# Shaping a nanobody against FliT

The target is the flagellar protein FliT from Litoreibacter ponti, or possibly one domain of it.

Target sequence: MGSLLRVLKEIRWRLDRMDWERISEHCTDAQAIVATLQSSSSVEISEEGSKALAGMATQMAWLSKLSDKALHEDGPIDQVKVKNMLNRNTLKATALQVELKEKALNA

The site is a largely helical, highly charged surface. It runs from Arg6 through Glu10, Trp13 and Arg17, past Asp19 in a loop, and on to Arg22, His26 and Asp29.

The binder is a 116-residue nanobody, numbered sequentially along its chain.

Starting sequence: EVKLVESGGGLVQPGGSLRLSCAASGSTIIDLIIGWYRQTPGKQRDLVADIGLLGRTYYGDSVKGRFTISRDNTKNTVYLQMNSLKPEDTAVYYCYGYDEDDNEYWGQGTQVTVSS

Backbone model:
């Protein structure tokens, strides 16, 4: 869970620098981390948490495709919209981290 | 508060080597995007190398294959090993850090001069 928050933070930093190659790499990292969290049998994730994970995976896949397109300079990229999406995903990841810590404490 | 202090700059002949160090305080370097930029007079600072939050290393195109960035978490220090130095590597080298609160930190800079 900490790795997901770290990769989202790094993507946001690289967005400010328009480093589309690194953004694409880190979107792949984020998708892998999400897949690991989704498949873990030792972690009880709420329905809301599972929905948040699925949404993050979809949005990271979308950002990866957008980043590949931007490397070819195929038109303007709405960096504000992308940054807002990343911030919402950071909030969702933070909420999931709290849920998992509470469940580990009560286990 | 985060402080970054560079050392290791100097005068070296073409083809030579130098190792720069950046000692960090006020935060652990594993929580920073941390690395090196360089600047020649009248130009903007250019990326030399950085280490991301997942530990991956990245290099500017002009230094790839010649420079190596690394870190020692126990000394809270990042290093830049510079090999096969060229006159065009002459610049002030700055340590750079970026933390979880979106704060940027710059060292004071260390001069590297590559000349016969």
């Amino acid at each position: 869970m900490g790795s997901l928050l770290r990769v989202l933070k790094e993507i946001r930093w690289r967005l400010d620098r328009m480093d589309w190659e690194r953004i694409s790499e880190h979107c792949t990292d984020a998708q892998a981390i999400v897949a690991t969290l989704q498949s873990s049998s030792s972690v009880e994730i709420s329905e809301e948490g599972s929905k948040a994970l699925a949404g993050m995976a979809t949005q990271m896949a979308w950002l990866s495709k957008l980043s590949d397109k931007a490397l070819h300079e195929d038109g303007p990229i709405d960096q504000v919209k992308v940054k807002n999406m990343l911030n919402r995903n950071t909030l969702k990841a933070t909420a999931l981290q709290v849920e998992l810590k509470e469940k580990a404490l009560n286990a | 508060e985060v402080k970054l202090v560079e050392s290791g700059g100097g005068l070296v002949q073409p083809g030579g080597s130098l190792r720069l160090s950046c000692a960090a305080s006020g935060s652990t370097i594993i929580d920073l995007i941390i690395g090196w930029y360089r600047q020649t007079p009248g130009k903007q600072r250019d990326l030399v190398a950085d280490i991301g939050l997942l530990g991956r290393t990245y290099y500017g195109d002009s230094v790839k294959g010649r420079f190596t960035i690394s870190r020692d978490n126990t000394k809270n220090t990042v290093y830049l090993q510079m090999n096969s130095l060229k006159p065009e590597d002459t610049a002030v080298y700055y340590c750079y850090g970026y933390d979880e609160d979106d704060n940027e930190y710059w060292g004071q800079g260390t001069q590297v001069t590559v000349s016969s």

All structures and binding effects here are computed predictions, not measurements. Each candidate is built on and compared with the template, the best design so far, and its mutations carry forward only if it becomes the new template.

## 1. What does L53M + Y58F do in CDR2?

Result: Predicted affinity decreases sharply. In the template, binder Leu53 rests against target Arg6 and Lys9, while binder Tyr58 lies against Arg14 and Arg22 and hydrogen-bonds to His26. Phenylalanine lacks the hydroxyl for that bond, but the candidate cannot be placed reliably, and either mutation could be responsible.

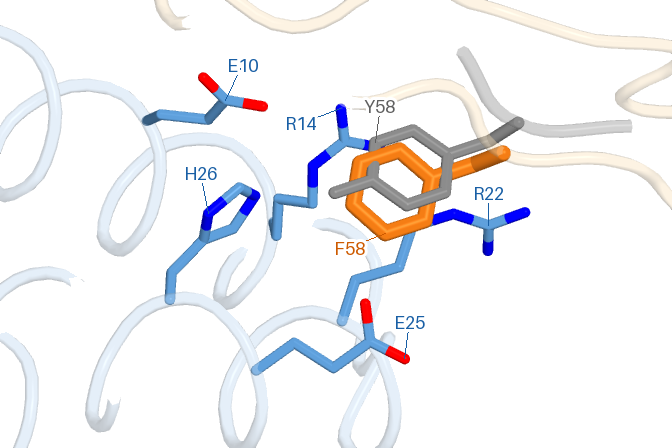
Y58F near target Arg14, Arg22 and His26, with the old side chain gray, the new one orange and target residues blue. In every panel, a dashed line is a polar contact in that particular model; only those that persist from model to model count as bonds in the text.

## 2. How does I30Y + L54V fare?

Result: The candidate is expected to be a weaker binder. Binder Ile30 in CDR1 hydrogen-bonds to target Arg6 through the backbone, and Leu54 in CDR2 touches Val7 and Asp29. Valine may fall short, or tyrosine may crowd the loop; the uncertain pose leaves this open.

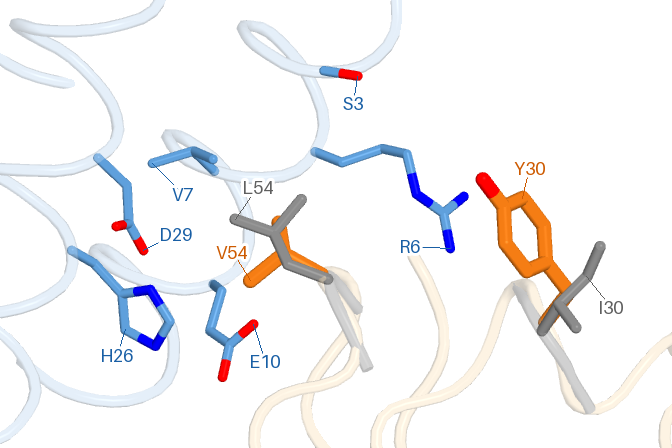
I30Y + L54V beside target Arg6, Val7 and Asp29.

## 3. What happens with Y58R?

Result: It is predicted to bind worse, with no dependable pose. Arginine replaces the ring that lay against target Arg14 and Arg22, and may fit poorly among those like charges.

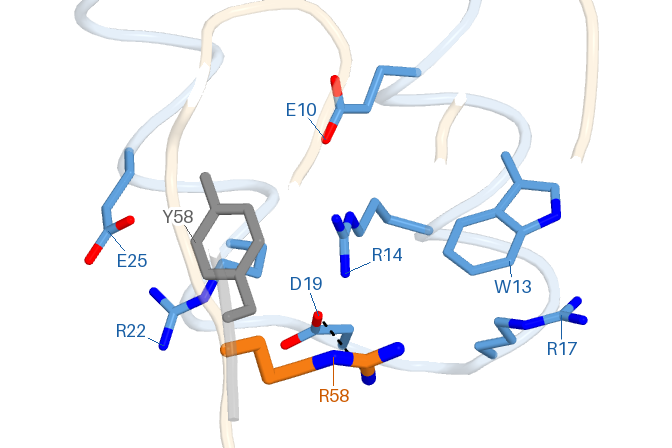
Y58R near target Arg14, Asp19 and Arg22.

## 4. What is the effect of L53I + E100D?

Result: The pair is expected to hurt badly. Binder Leu53 makes backbone hydrogen bonds with target Arg6 and Glu10, and Glu100 in CDR3 makes one with Lys9. Both mutations look conservative, yet the binding arrangement becomes uncertain, and their effects cannot be separated here.

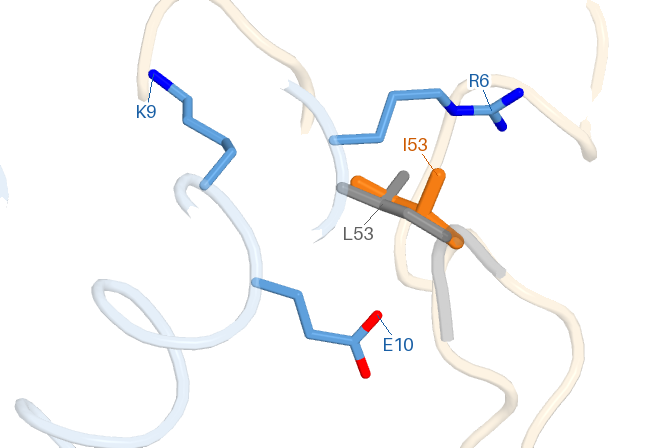
L53I beside target Arg6, Lys9 and Glu10.

## 5. What does L53Y do?

Result: Predicted affinity is about the same, so the template stays. Binder Tyr53 lies against target Arg6 and Glu10 and keeps the backbone bond to Glu10, but loses the one to Arg6 and the packing on Lys9. Binder Glu100 gains packing and a salt bridge with Arg6, perhaps evening the trade.

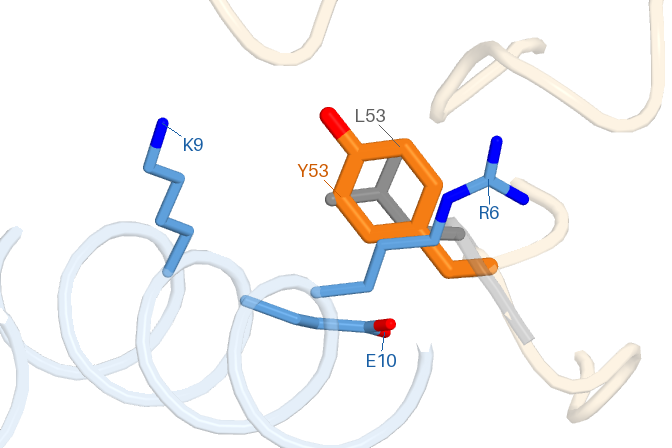
L53Y beside target Arg6, Lys9 and Glu10.

## 6. How does L53G compare?

Result: It is predicted to bind far more weakly, and its position on the target is unresolved. Glycine removes the side chain that covered target Arg6 and Lys9, and may also loosen the backbone that bonds to Glu10.

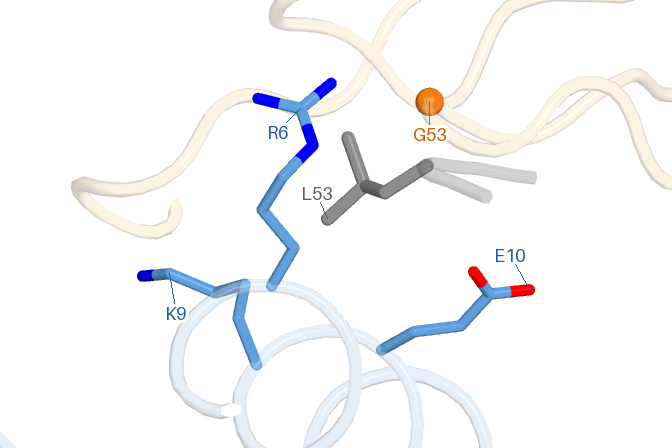
L53G laid onto the template's pose, near target Arg6, Lys9 and Glu10.

## 7. What about L53I alone?

Result: Predicted affinity decreases steeply, so this mutation could account for candidate 4 by itself. Isoleucine matches leucine in size but branches next to the backbone, which may disturb the loop's bonds to target Arg6 and Glu10. No trustworthy pose is available to confirm this.

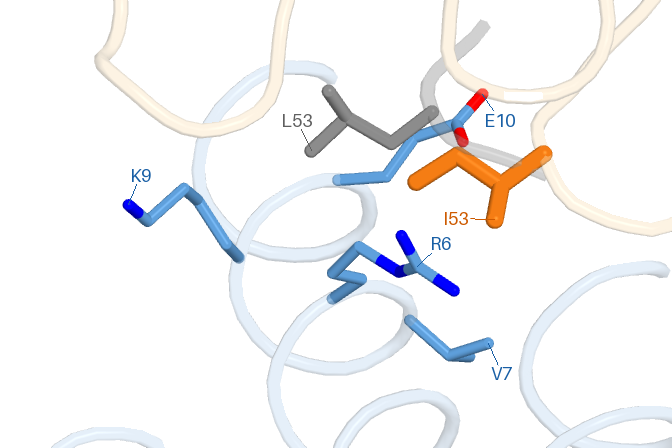
L53I near target Arg6, Val7, Lys9 and Glu10.

## 8. What comes of D50Y + Y58M?

Result: This is expected to be a much weaker binder. Binder Asp50 in CDR2 forms a salt bridge with target Arg14, which tyrosine cannot do, and methionine cannot replace Tyr58's hydrogen bond to His26. With no firm placement, either loss remains a plausible cause.

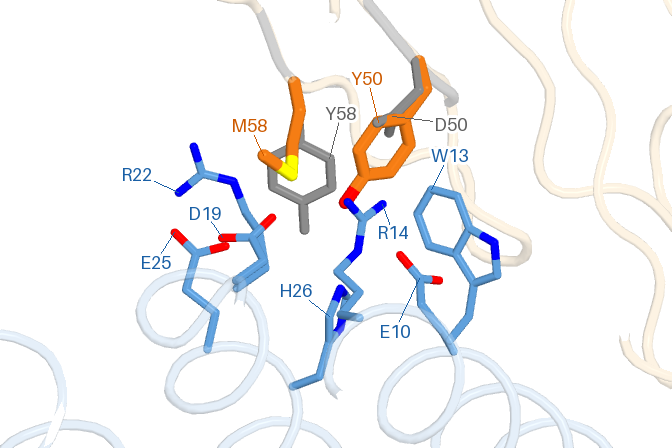
D50Y + Y58M laid onto the template's pose, near target Arg14, Arg22 and His26.

## 9. How does L54V + Y96E perform?

Result: The candidate is predicted to bind more weakly, and its pose is in doubt. Binder Tyr96 in CDR3 presses against target Trp13 and hydrogen-bonds to it and to Arg17. Glutamate might pair with Arg17 but offers no ring. L54V, shared with candidate 2, could also contribute by shortening the reach toward Val7.

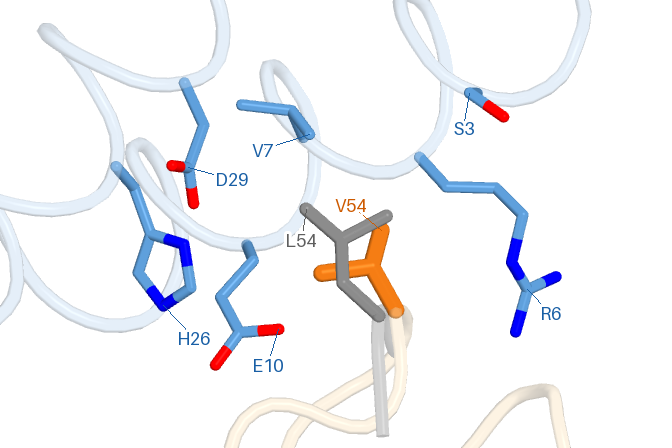
L54V near target Val7, His26 and Asp29.

## 10. What does L53A + Y96R change?

Result: Predicted affinity decreases greatly. Alanine gives up most of the surface that met target Arg6 and Lys9, while arginine replaces the ring on Trp13 with a positive charge near Arg17. Both could be costly, though no clear pose emerges.

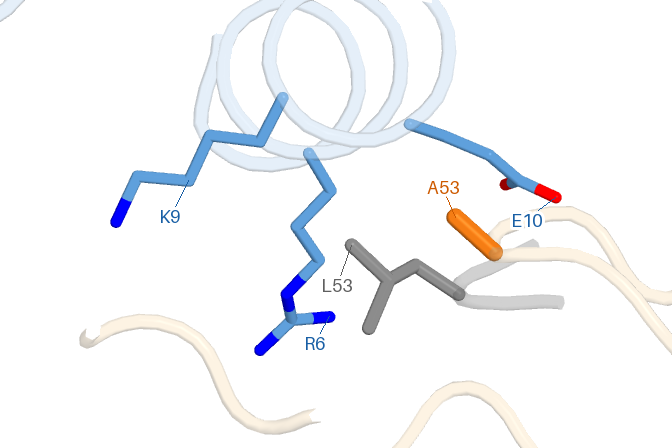
L53A beside target Arg6, Lys9 and Glu10.

## 11. What happens with Y58K?

Result: It is predicted to bind more tightly and becomes the template. Binder Lys58 gives up target Arg14 and His26, lies along Asp19 and Arg22, and forms a salt bridge with Asp19. Binder Arg56 now rests on His26. These gains seem to outweigh the like charge of Arg22 nearby. Since arginine fared worse here, lysine's slimmer tip probably matters as well as its charge.

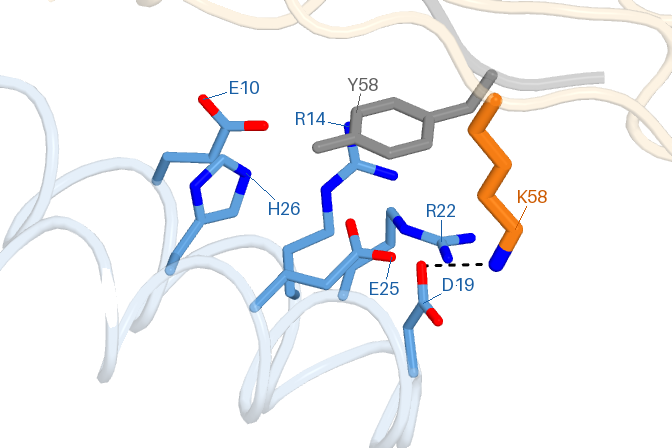
Y58K near target Asp19, Arg22 and His26.

## 12. What is the effect of L53D?

Result: It is expected to hurt severely, and the complex is no longer well defined. Although target Arg6 and Lys9 are positive, aspartate offers little nonpolar surface for their long side chains and may be repelled by Glu10.

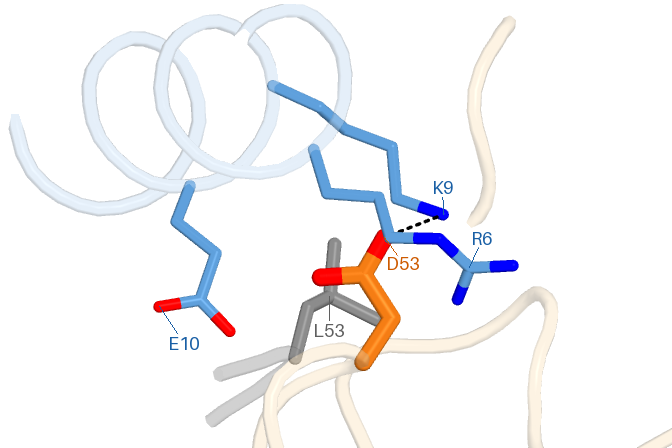
L53D beside target Arg6, Lys9 and Glu10.

## 13. How does L53Q + K58Q fare?

Result: The pair is predicted to bind much worse. Neutral glutamine cannot keep binder Lys58's salt bridge to target Asp19, and at position 53 it sets a polar amide where leucine met Arg6 and Lys9. The model settles on no convincing pose, and neither mutation is isolated.

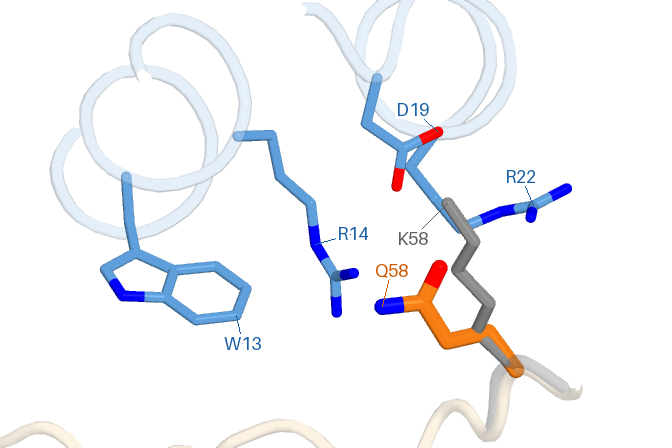
K58Q laid onto the template's pose, near target Arg14, Asp19 and Arg22.

## 14. What does I33G + L53W do?

Result: A far weaker binder is expected. Binder Ile33 in CDR1 nestles against target Glu10 and Trp13, and glycine removes that side chain. Tryptophan may be too bulky at position 53, but this poorly placed double mutant cannot establish that.

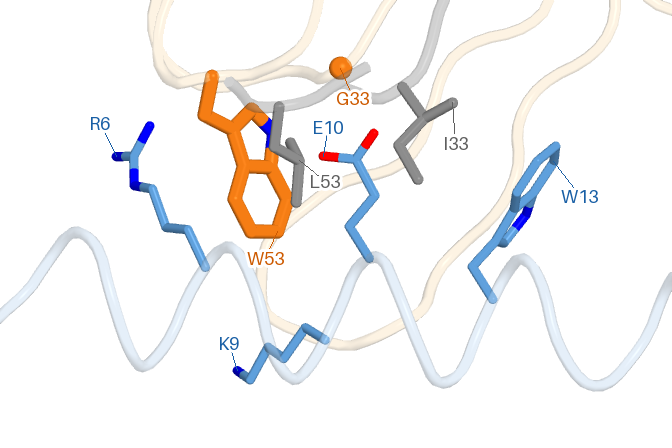
I33G + L53W near target Arg6, Lys9, Glu10 and Trp13.

## 15. What comes of R56K + Y98L?

Result: Predicted affinity decreases by a wide margin, leaving no reliable pose. Binder Arg56 lies on target His26 and forms a salt bridge with Asp29, while Tyr98 in CDR3 leans on Trp13. Charge and hydrophobicity survive, but both flat groups are lost, suggesting that shape matters at one or both positions.

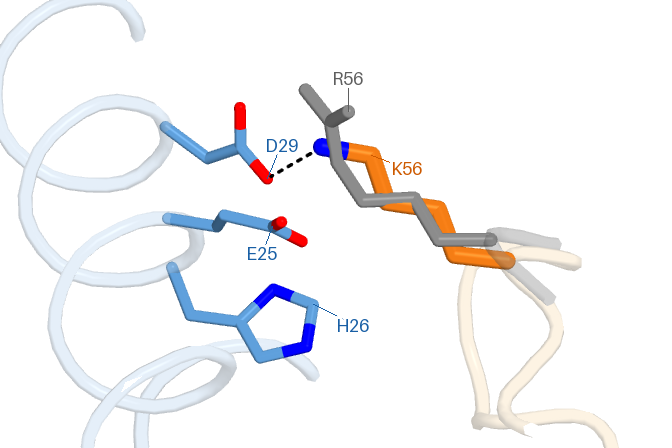
R56K near target Glu25, His26 and Asp29.

## 16. How does L53Y + D102S compare?

Result: The candidate is predicted to bind better and becomes the template. Binder Tyr53 again lies against target Arg6 and Glu10, and Glu100 again gains packing on Arg6. In CDR3, Ser102 loses aspartate's salt bridge to Lys9 and finds no lasting partner. The contacts do not explain the gain, and because L53Y was neutral only on the earlier template, D102S cannot take sole credit.

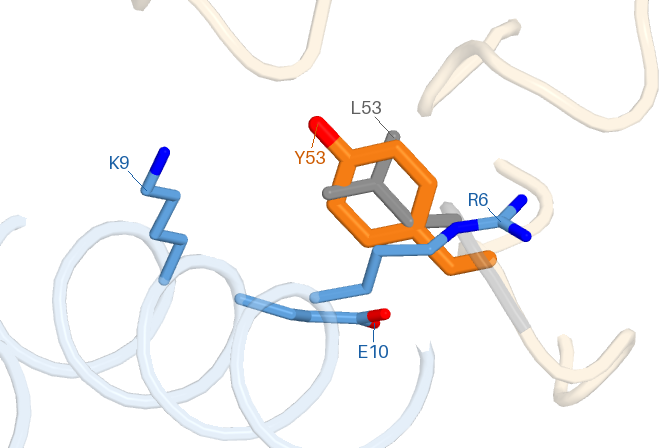
L53Y near target Arg6, Lys9 and Glu10.

## 17. What happens with T57I + E100L?

Result: Predicted affinity increases, making this the template. Binder Leu100 loses glutamate's salt bridge to target Arg6 but keeps the packing there and the backbone bond to Lys9. Ile57 in CDR2, like threonine before it, only grazes Arg22, and binder Asp50 gains contact with Trp13. Nonpolar cover may suit the stem of Arg6, though neither mutation is tested alone.

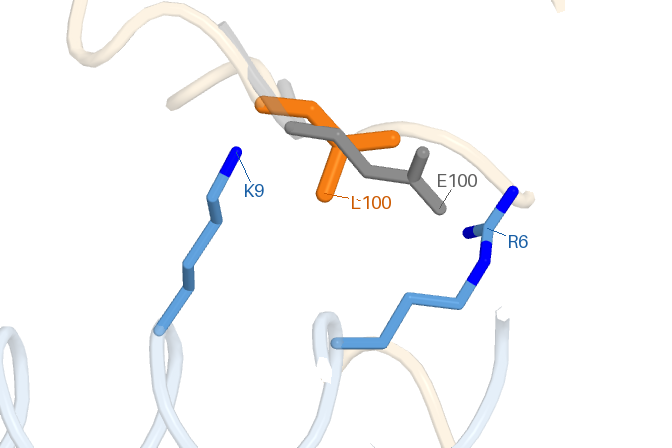
E100L beside target Arg6 and Lys9.

## The final design

Candidate 17 is the best overall, carrying L53Y + T57I + Y58K + E100L + D102S. It is predicted to bind far more tightly than the starting design, with moderate confidence in the modeled interface.

Final sequence: EVKLVESGGGLVQPGGSLRLSCAASGSTIIDLIIGWYRQTPGKQRDLVADIGYLGRIKYGDSVKGRFTISRDNTKNTVYLQMNSLKPEDTAVYYCYGYDLDSNEYWGQGTQVTVSS

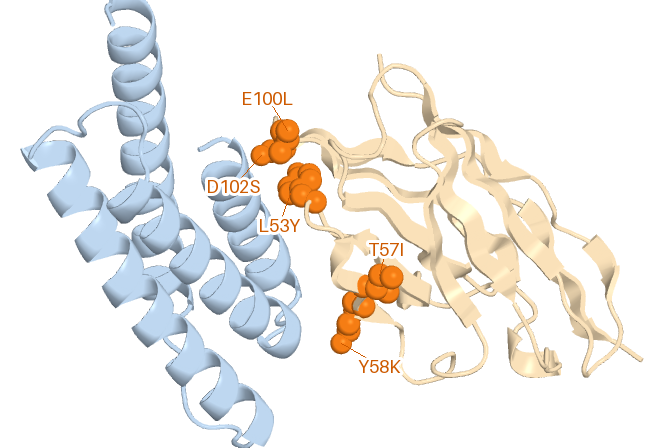
The whole final complex, with the target pale blue, the binder pale orange and the side chains that differ from the start as orange spheres.

## What does this target want from a binder?

The predictions favor nonpolar cover for the target's exposed side chains, with well-placed charges around it. Target Trp13 is met by binder Ile33, Tyr96 and Tyr98, and target Arg6 by Tyr53 and Leu100. Binder Leu54 covers Val7. Salt bridges join binder Asp31 to Arg6, Asp50 to Arg14, Arg56 to Asp29, Lys58 to Asp19 and Glu104 to Arg17.

The clearest predicted preferences are leucine or tyrosine at binder position 53, avoiding glycine, isoleucine and aspartate, and lysine over tyrosine or arginine at 58. The acids at 100 and 102 appear dispensable. Mutations at 30, 33, 50, 54, 56, 96 and 98 occur only in unfavorable pairs, so keeping those residues is prudent but less firmly supported. Above all, the predictions argue against choosing a side chain by charge or hydrophobicity alone, without regard to its shape.